# Fitting an antibody to a Toprim domain protein

How does an antibody grip a surface where charged helices and polar loops surround hydrophobic strand residues? Covering nonpolar groups generally helps, but polar groups taken out of water need new partners. That is the problem posed by this target, a Toprim domain-containing protein from a Candidatus Woesearchaeota archaeon.

Target sequence: MEQLNQLKNLKNDEIIVVEGKNDMRALRKLGIDSSIFLLNNRYKSLVERSESLAKSSRVILLLDTDQKGQELTKQMQNHLKDQGVHVNTKLGKTLLRTAGCRTVESLASVLNKTG

Starting antibody Fv: VH: QVQLVQSGAEVKKPGSSVKVSCKASGGNSGILSIGWVRQAPGQGLEWVGSVLLIPGTTNYARKFQGRVTITADKSSNIAYMELTSLRFEDTAVYYCARFLAVLTPWAEFAFGPPIYVWGQGTTVTVSS VL: QSALTQPPSASGSPGQSVTISCTGTYNDDDDEDLVSWYQQHAGKVPKLMIFEDYNRRSGVPDRFSGSKSGNTASLTVSGLQAEDEADYYCSSYDSSLKAVVFGGGTKLTVL

Predicted structure:
Amino acid sequence: MEQLNQLKNLKNDEIIVVEGKNDMRALRKLGIDSSIFLLNNRYKSLVERSESLAKSSRVILLLDTDQKGQELTKQMQNHLKDQGVHVNTKLGKTLLRTAGCRTVESLASVLNKTG
Amino acid sequence: QVQLVQSGAEVKKPGSSVKVSCKASGGNSGILSIGWVRQAPGQGLEWVGSVLLIPGTTNYARKFQGRVTITADKSSNIAYMELTSLRFEDTAVYYCARFLAVLTPWAEFAFGPPIYVWGQGTTVTVSS
Amino acid sequence: QSALTQPPSASGSPGQSVTISCTGTYNDDDDEDLVSWYQQHAGKVPKLMIFEDYNRRSGVPDRFSGSKSGNTASLTVSGLQAEDEADYYCSSYDSSLKAVVFGGGTKLTVL
Repeated sequence: MEQLNQLKNLKNDEIIVVEGKNDMRALRKLGIDSSIFLLNNRYKSLVERSESLAKSSRVILLLDTDQKGQELTKQMQNHLKDQGVHVNTKLGKTLLRTAGCRTVESLASVLNKTG
Repeated sequence: QVQLVQSGAEVKKPGSSVKVSCKASGGNSGILSIGWVRQAPGQGLEWVGSVLLIPGTTNYARKFQGRVTITADKSSNIAYMELTSLRFEDTAVYYCARFLAVLTPWAEFAFGPPIYVWGQGTTVTVSS
Repeated sequence: QSALTQPPSASGSPGQSVTISCTGTYNDDDDEDLVSWYQQHAGKVPKLMIFEDYNRRSGVPDRFSGSKSGNTASLTVSGLQAEDEADYYCSSYDSSLKAVVFGGGTKLTVL
């Protein structure tokens, strides 16, 4: 799967953004050992969380594609764009669509059927 | 497959400094997050510190603060650990390690980051 | 000084199960600290076996399993084999120290 290979072969200044640790665990089960930023944080605003990513040259947003996830993706993309960060939303959307699921945490169970 | 290859063994006198290098090679081998772990003869593993290229922070174990500097050069894929004011008890094997960074908005480790790739180790011997 | 306590040794006969404990893991109001387990054969570099409490690294036999309850993590080696004789270290993040910590290590002997 092309999208999985891209996530496994990120450059050293790229980071994957997911919502929570269950999403991270799903990616780890798929063999993705790239750096992950967990977006869910009750102490910081969305703007403050985007500022933590400002040193990245490229951020890959890998969020759920349901209504909540689409809104979150849009808000994060806008904040990061305002800070001059390159944001990739297509890789995550394509991966979830191709896998036939709408949540990141479901990816491992859907794709990990080779064994 | 990512591999971490470290510089060779060093013999140093007390009070001097050592700088160990760690080059990521093989496959898609970027240096995003590099940690350093040492092991004195017959002893356990001890965390020295790390560098996180995103957001560009370093973290040092308290016992090494003031004596250690950890850097990384993302263009060359080489990380460095420099330890100064060497003592006899600094004699150890020093491992570089690529860990699976999980970051929070505070730019700190979230949970215990697993060390997925280890370098071969660099023996540093401090003797007079 | 490590904040994680492991027994210095453990032993078992081939085919038996052995459990190595790791006490002092932090459990706060958000999430528990995640524990990793490393195997180190004599003269070799450490190898990640278990991460995030119970996830086996690819290629690690399923007779290795991890668990955690309260402030204690456990590594269980079932169906013990001679090749399992090694030192085993737990590791987690200590938020008060803002540092990765290792347990003192457990030498597993296969009788």

All structures and binding outcomes here come from computation, not measurement. Numbering runs sequentially along each chain rather than following an antibody scheme. Binder residues are marked heavy or light, and unmarked residues are the target's. Each step modifies the incumbent, the best design so far, and is compared with it.

## Heavy N28W/S33A

What happens when CDR-H1 gains an aromatic ring and loses a hydroxyl through heavy N28W/S33A? The starting antibody has no reliable placement on the target, so the old residues' partners are unknown.

The pair is predicted to be damaging, and the starting design stays. The variant cannot be placed reliably either, so contacts offer no explanation.

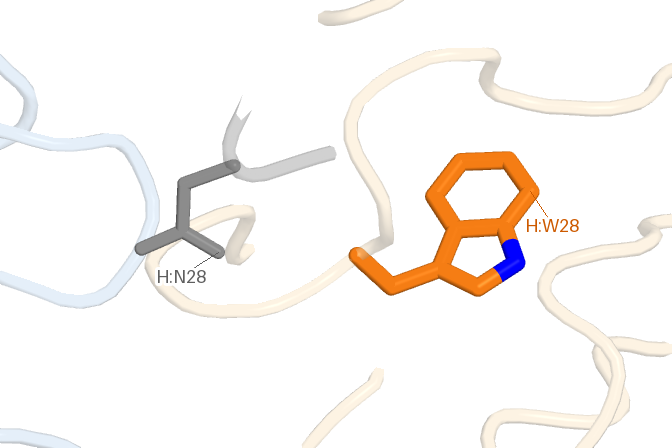
Heavy N28W, with the old binder overlaid on the new pose, shows the old side chain in gray and the new in orange, with no target residue (blue in close-ups) near enough to draw. Here and below, any dashes link polar atoms that lie close in one sampled model; a bond that most other predictions lack is treated as absent in the text.

## Heavy L32N

Heavy L32, also in CDR-H1, likewise has no known partner. How does a polar amide of similar size compare?

Heavy L32N is predicted to be strongly advantageous and becomes the incumbent. A defined pose emerges, with heavy N32 resting against N12, making a backbone hydrogen bond to it, and hydrogen bonding to S35. The amide probably suits these polar loops by offering bonds that leucine's side chain cannot.

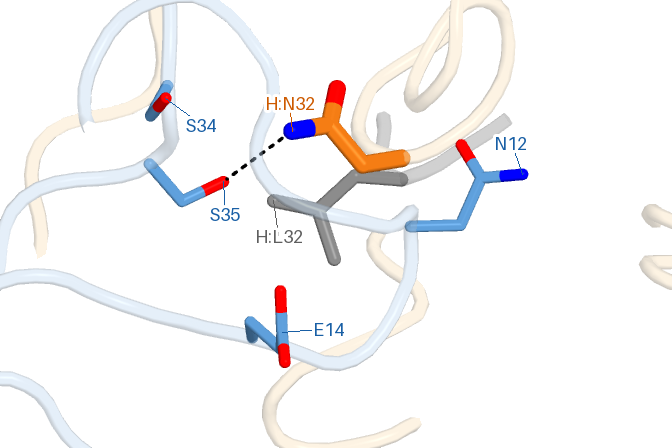
Heavy L32N is shown with target N12, E14, S34 and S35.

## Heavy L103I/W106L

In CDR-H3, heavy L103 lies against I15 and F37 and pairs its backbone with I36 and L38, while heavy W106 grazes N40 and K44. What comes of heavy L103I/W106L?

This step is predicted to be advantageous, and both substitutions are kept. Heavy I103 retains the strand pairing and F37, heavy L106 settles against K44, and heavy I54 gains K55. Isoleucine's preference for strand geometry may help, but the two contributions cannot be separated.

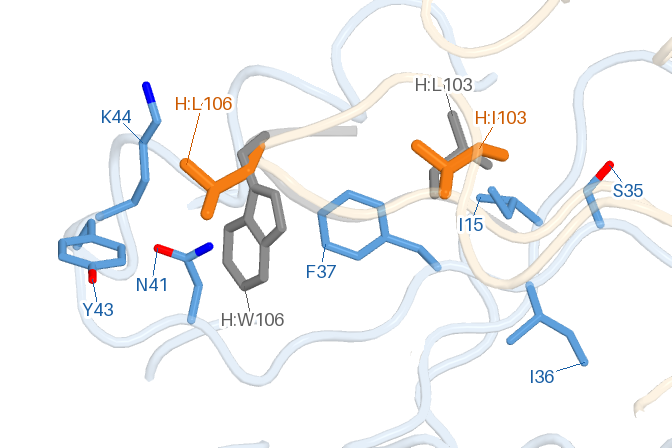
Heavy L103I/W106L appears with target residues including I15, I36, F37 and K44.

## Light Y54Q/N55Y

In CDR-L2, light Y54 has no lasting partner and light N55 only brushes K29. Does light Y54Q/N55Y matter?

It is predicted to be tolerated, with essentially no change, and is not adopted. Neither new residue holds the target, which may explain the indifference, although light E52 gains a salt bridge to R25.

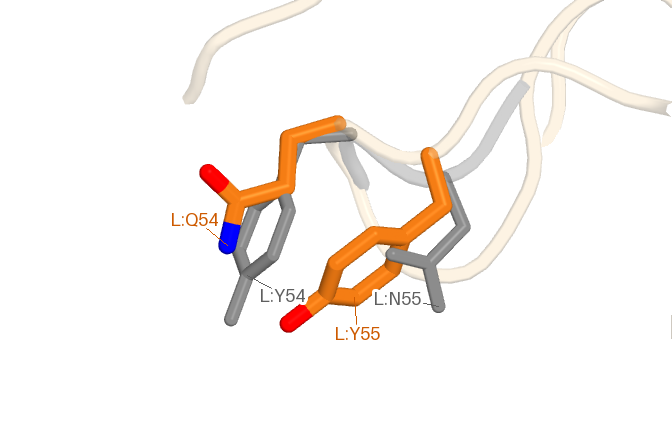
Light Y54Q/N55Y is shown with the old binder overlaid on the new pose and no target residue in range.

## Heavy L100D and light F51G/Y54F

Heavy L100 in CDR-H3 leans on R28 and D33, framework residue light F51 skims R28, and light Y54 remains unengaged. How does heavy L100D fare alongside light F51G/Y54F?

The combination is predicted to be severely damaging and is dropped. The pose becomes uncertain. Aspartate might repel D33, and glycine might loosen the framework, but no single substitution can be blamed.

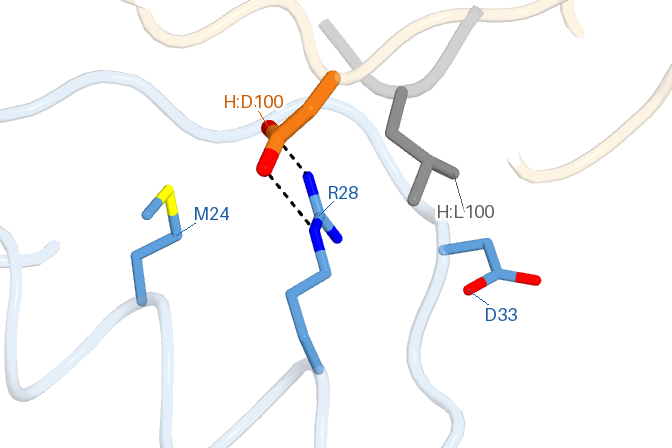
Heavy L100D is drawn with target M24, R28 and D33.

## Heavy P55Y

Heavy P55 in CDR-H2 sits against the helical residue S52. What does tyrosine do in its place?

The substitution is predicted to be damaging, so proline stays. Tyrosine hydrogen bonds to the S52 backbone and reaches K55, but CDR-H1 loses contacts with L10, K11 and N12. Proline's compact, rigid ring may help position the neighbouring loop.

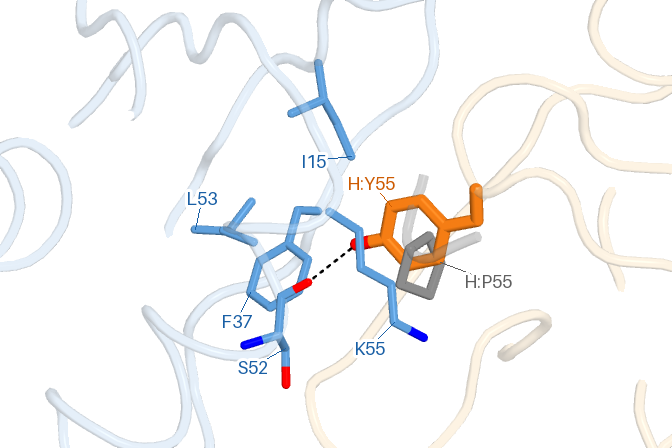
Heavy P55Y appears with target I15, F37, S52, L53 and K55.

## Heavy I103G

Heavy I103 bonds to I36 and L38 through its backbone and covers F37. What follows if its side chain is removed?

Heavy I103G is predicted to be very damaging and is discarded. The strand pairing survives, but the F37 contact goes, as does a backbone bond between heavy N28 and N12. The side chain likely supplies both hydrophobic burial and stiffness.

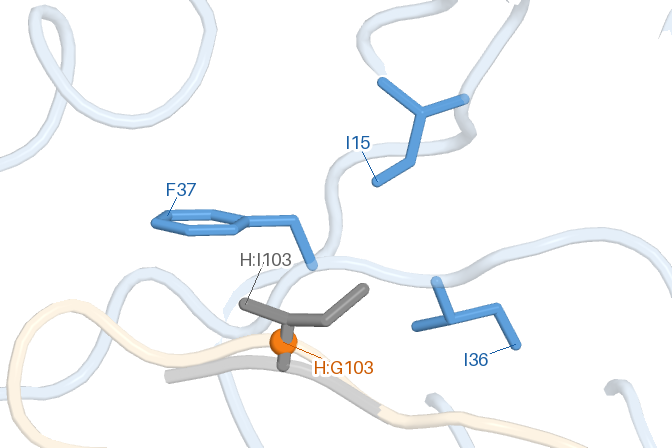
Heavy I103G is shown beside target I15, I36 and F37.

## Heavy T104L/L106R and light L34S

Heavy T104 only grazes F37 and L38, heavy L106 rests on K44, and light L34 in CDR-L1 brushes M24 and R25. What results from heavy T104L/L106R with light L34S?

Together they are predicted to be advantageous, and all three enter the incumbent. Heavy L104 meets L38, heavy R106 lies against Y43 and hydrogen bonds to it, and light S34 has no regular partner. Elsewhere, heavy S29 pairs with the L10 backbone, heavy K74 reaches N12 and light E52 bridges to R25, while heavy I54 loses K55. Better coverage around the strand plausibly contributes, though the credit belongs to the group.

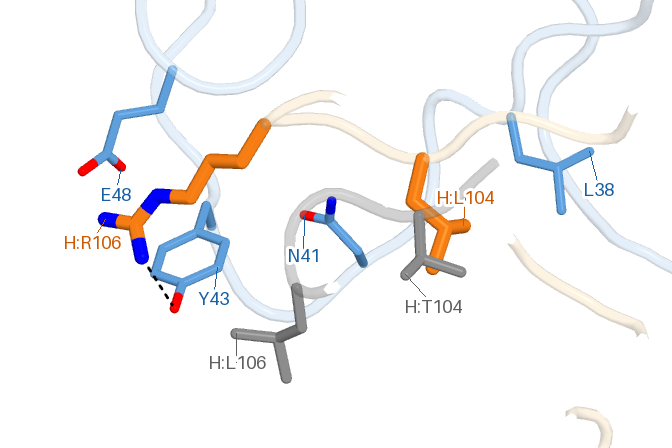
Heavy T104L/L106R is shown with target L38, N41, Y43 and E48, the old binder overlaid on the new pose.

## Heavy L104V

Heavy L104 now presses against L38. How does the shorter valine compare?

Valine is predicted to be damaging, and leucine is retained. L38 is still contacted, and heavy R98 gains a salt bridge to D33, but light R57 loses its own. Packing of heavy R106 with Y43 and heavy K74 with N12 also lapses. Leucine's reach may set a spacing that suits these other contacts.

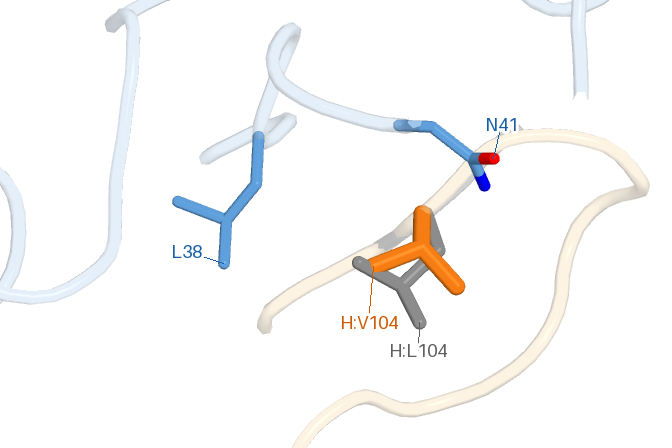
Heavy L104V appears beside target L38 and N41.

## Heavy L104T/I115K

Heavy L104 touches L38, whereas heavy I115, later in CDR-H3, has no persistent target partner. What if heavy L104T/I115K makes both polar?

The step is predicted to be highly damaging and is rejected. Lysine forms a salt bridge with D33, but threonine scarcely reaches L38, heavy P105 loses F37 and R49, and heavy S29 loses its backbone pairing with L10. Weaker packing is a possible cause, but either substitution could be responsible.

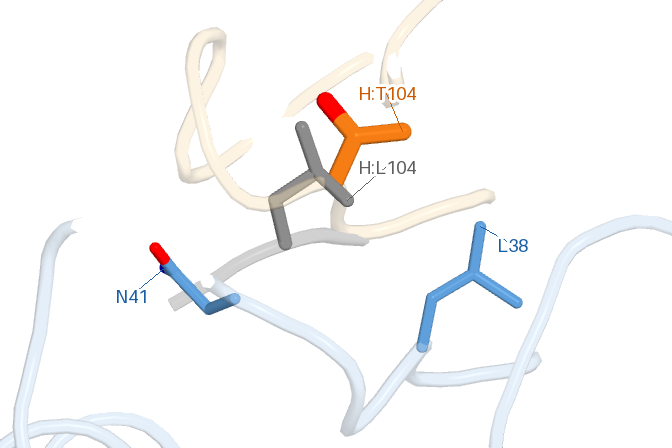
Heavy L104T is drawn with target L38 and N41.

## Heavy L100I

Heavy L100 lies against R28 and D33. Does exchanging it for its isomer make a difference?

Heavy L100I is predicted to be severely damaging, leaving the incumbent in place. No dependable pose remains to inspect. Since the earlier aspartate variant also lost its pose, this position may need leucine's particular shape as well as its lack of charge.

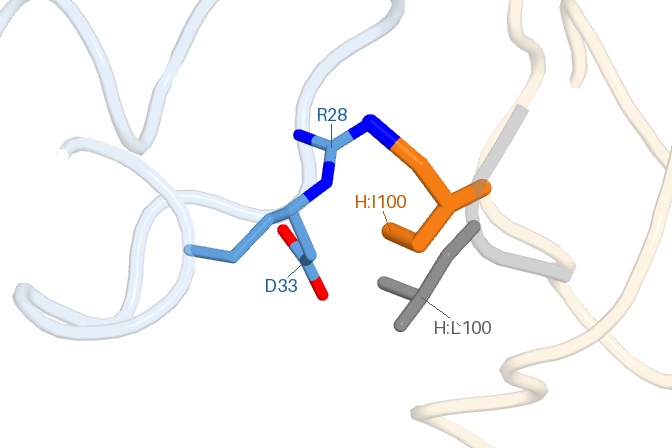
Heavy L100I is shown with target R28 and D33.

## Heavy I115K

Heavy I115 makes no sustained contact with the target. What does lysine do here when heavy L104 is left intact?

Alone, it is predicted to be strongly damaging and is not kept. The antibody can no longer be placed with confidence. Isoleucine perhaps supports the loop from within, and its loss could suffice to explain the heavy L104T/I115K result.

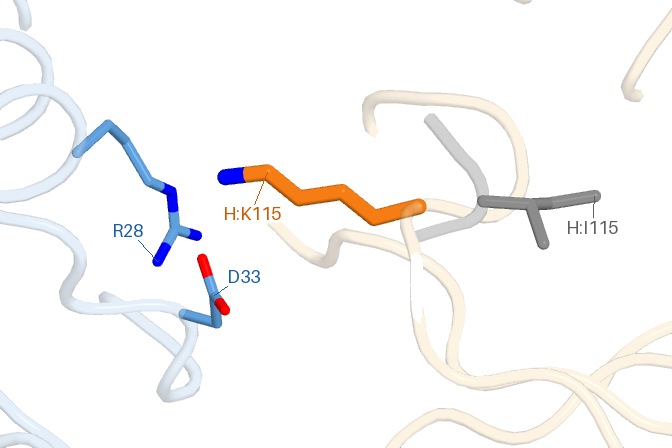
Heavy I115K, overlaid on the earlier design's pose, appears with target R28 and D33.

## Heavy P55Y on the current incumbent

Heavy P55 still touches S52, but CDR-H3 and CDR-L1 have changed since tyrosine was tried. What is the answer in this setting?

This time the substitution is predicted to be very damaging, and proline again stays. Tyrosine contacts S52 and bonds to its backbone, while heavy L53 loses N12, heavy K74 its salt bridge with D13, and heavy F111 its hold on K21. Both attempts suggest that accommodating tyrosine disturbs the wider interface.

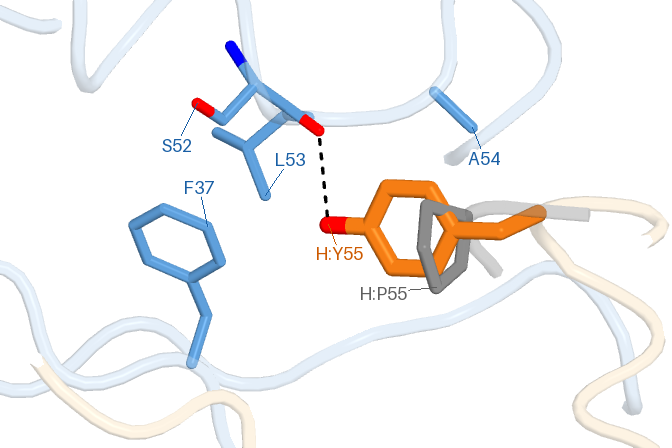
Heavy P55Y is drawn with target F37, S52, L53 and A54.

## Heavy I54V

Heavy I54 in CDR-H2 nestles among D13, I15 and S56. Does one carbon fewer matter?

Heavy I54V is predicted to be damaging and is set aside. Valine keeps the same partners, and heavy N28 gains N9, so the contacts do not explain the result. A looser fit is one possibility.

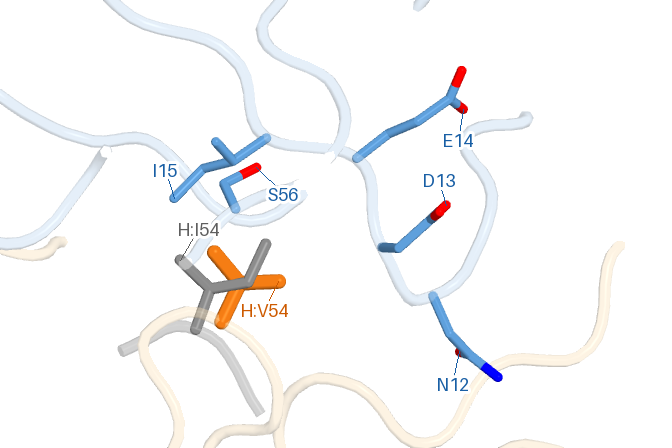
Heavy I54V appears with target N12, D13, E14, I15 and S56.

## Heavy L53N

Heavy L53, also in CDR-H2, rests against the polar N12. How does another leucine-to-asparagine exchange fare?

This one is predicted to be highly damaging, so leucine remains. Asparagine bonds to the N12 backbone, but three links disappear: heavy S29's backbone pairing with L10, heavy N32's bond to S35 and heavy K74's salt bridge with D13. The new bond may pull the surrounding network out of alignment.

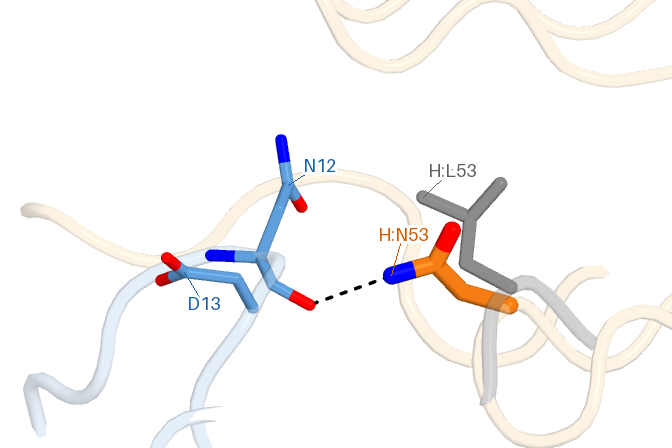
Heavy L53N is shown beside target N12 and D13.

## Heavy I54S/P114K and light S34F

Heavy I54 contacts D13, I15 and S56, while heavy P114 in CDR-H3 and light S34 lack stable partners. What comes of heavy I54S/P114K with light S34F?

The set is predicted to be severely damaging and is not adopted. Serine hydrogen bonds to S57, phenylalanine covers K21 and M24, and lysine bridges to D33 while approaching the similarly charged R28. The pose shifts, and heavy S29 and heavy I31 lose bonds to L10 and N12, respectively. Lost packing and charge repulsion may both contribute.

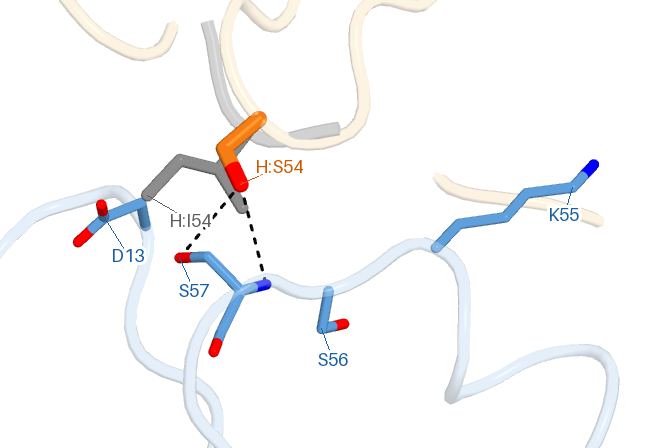
Heavy I54S appears with target D13, K55, S56 and S57, the old binder overlaid on the new pose.

## The resulting design

The best design carries heavy L32N/L103I/T104L/W106R and light L34S. Relative to the start, this set is predicted to be strongly advantageous, with moderate confidence in the modelled interface.

Final sequence: VH: QVQLVQSGAEVKKPGSSVKVSCKASGGNSGINSIGWVRQAPGQGLEWVGSVLLIPGTTNYARKFQGRVTITADKSSNIAYMELTSLRFEDTAVYYCARFLAVILPRAEFAFGPPIYVWGQGTTVTVSS VL: QSALTQPPSASGSPGQSVTISCTGTYNDDDDEDSVSWYQQHAGKVPKLMIFEDYNRRSGVPDRFSGSKSGNTASLTVSGLQAEDEADYYCSSYDSSLKAVVFGGGTKLTVL

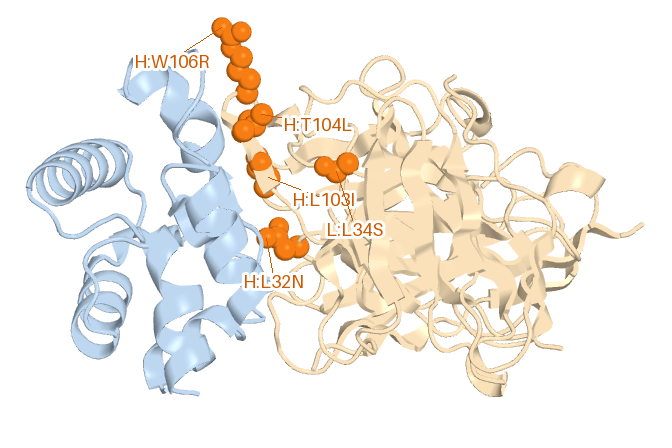
The whole final complex shows the target in pale blue, the binder in pale orange and side chains that differ from the start as orange spheres.

## What this target wants from a binder

The predictions favor a CDR-H3 that pairs with the target strand at I36 and L38 through the backbones of heavy A101 and heavy I103. Hydrophobic side chains accompany that pairing, with heavy I103 on F37, heavy L104 on L38 and heavy L100 against R28 and D33. Heavy R106 adds a hydrogen bond to Y43, though its separate value is untested.

At the polar loops, they favor a small amide at heavy 32 to reach S35, with CDR-H1 backbone bonds to L10 and N12. Beside it, heavy L53, heavy I54 and heavy P55 do best as the original nonpolar residues. Light D31, light E52 and light R57 supply complementary charges for K21, R25 and D33, respectively.

The predictions argue against shortening heavy I54, heavy I103 or heavy L104, rebranching heavy L100, or placing asparagine at heavy 53, tyrosine at heavy 55 or lysine at heavy 115. Here, a new hydrogen bond or salt bridge tends to be a poor trade when established contacts are lost with it.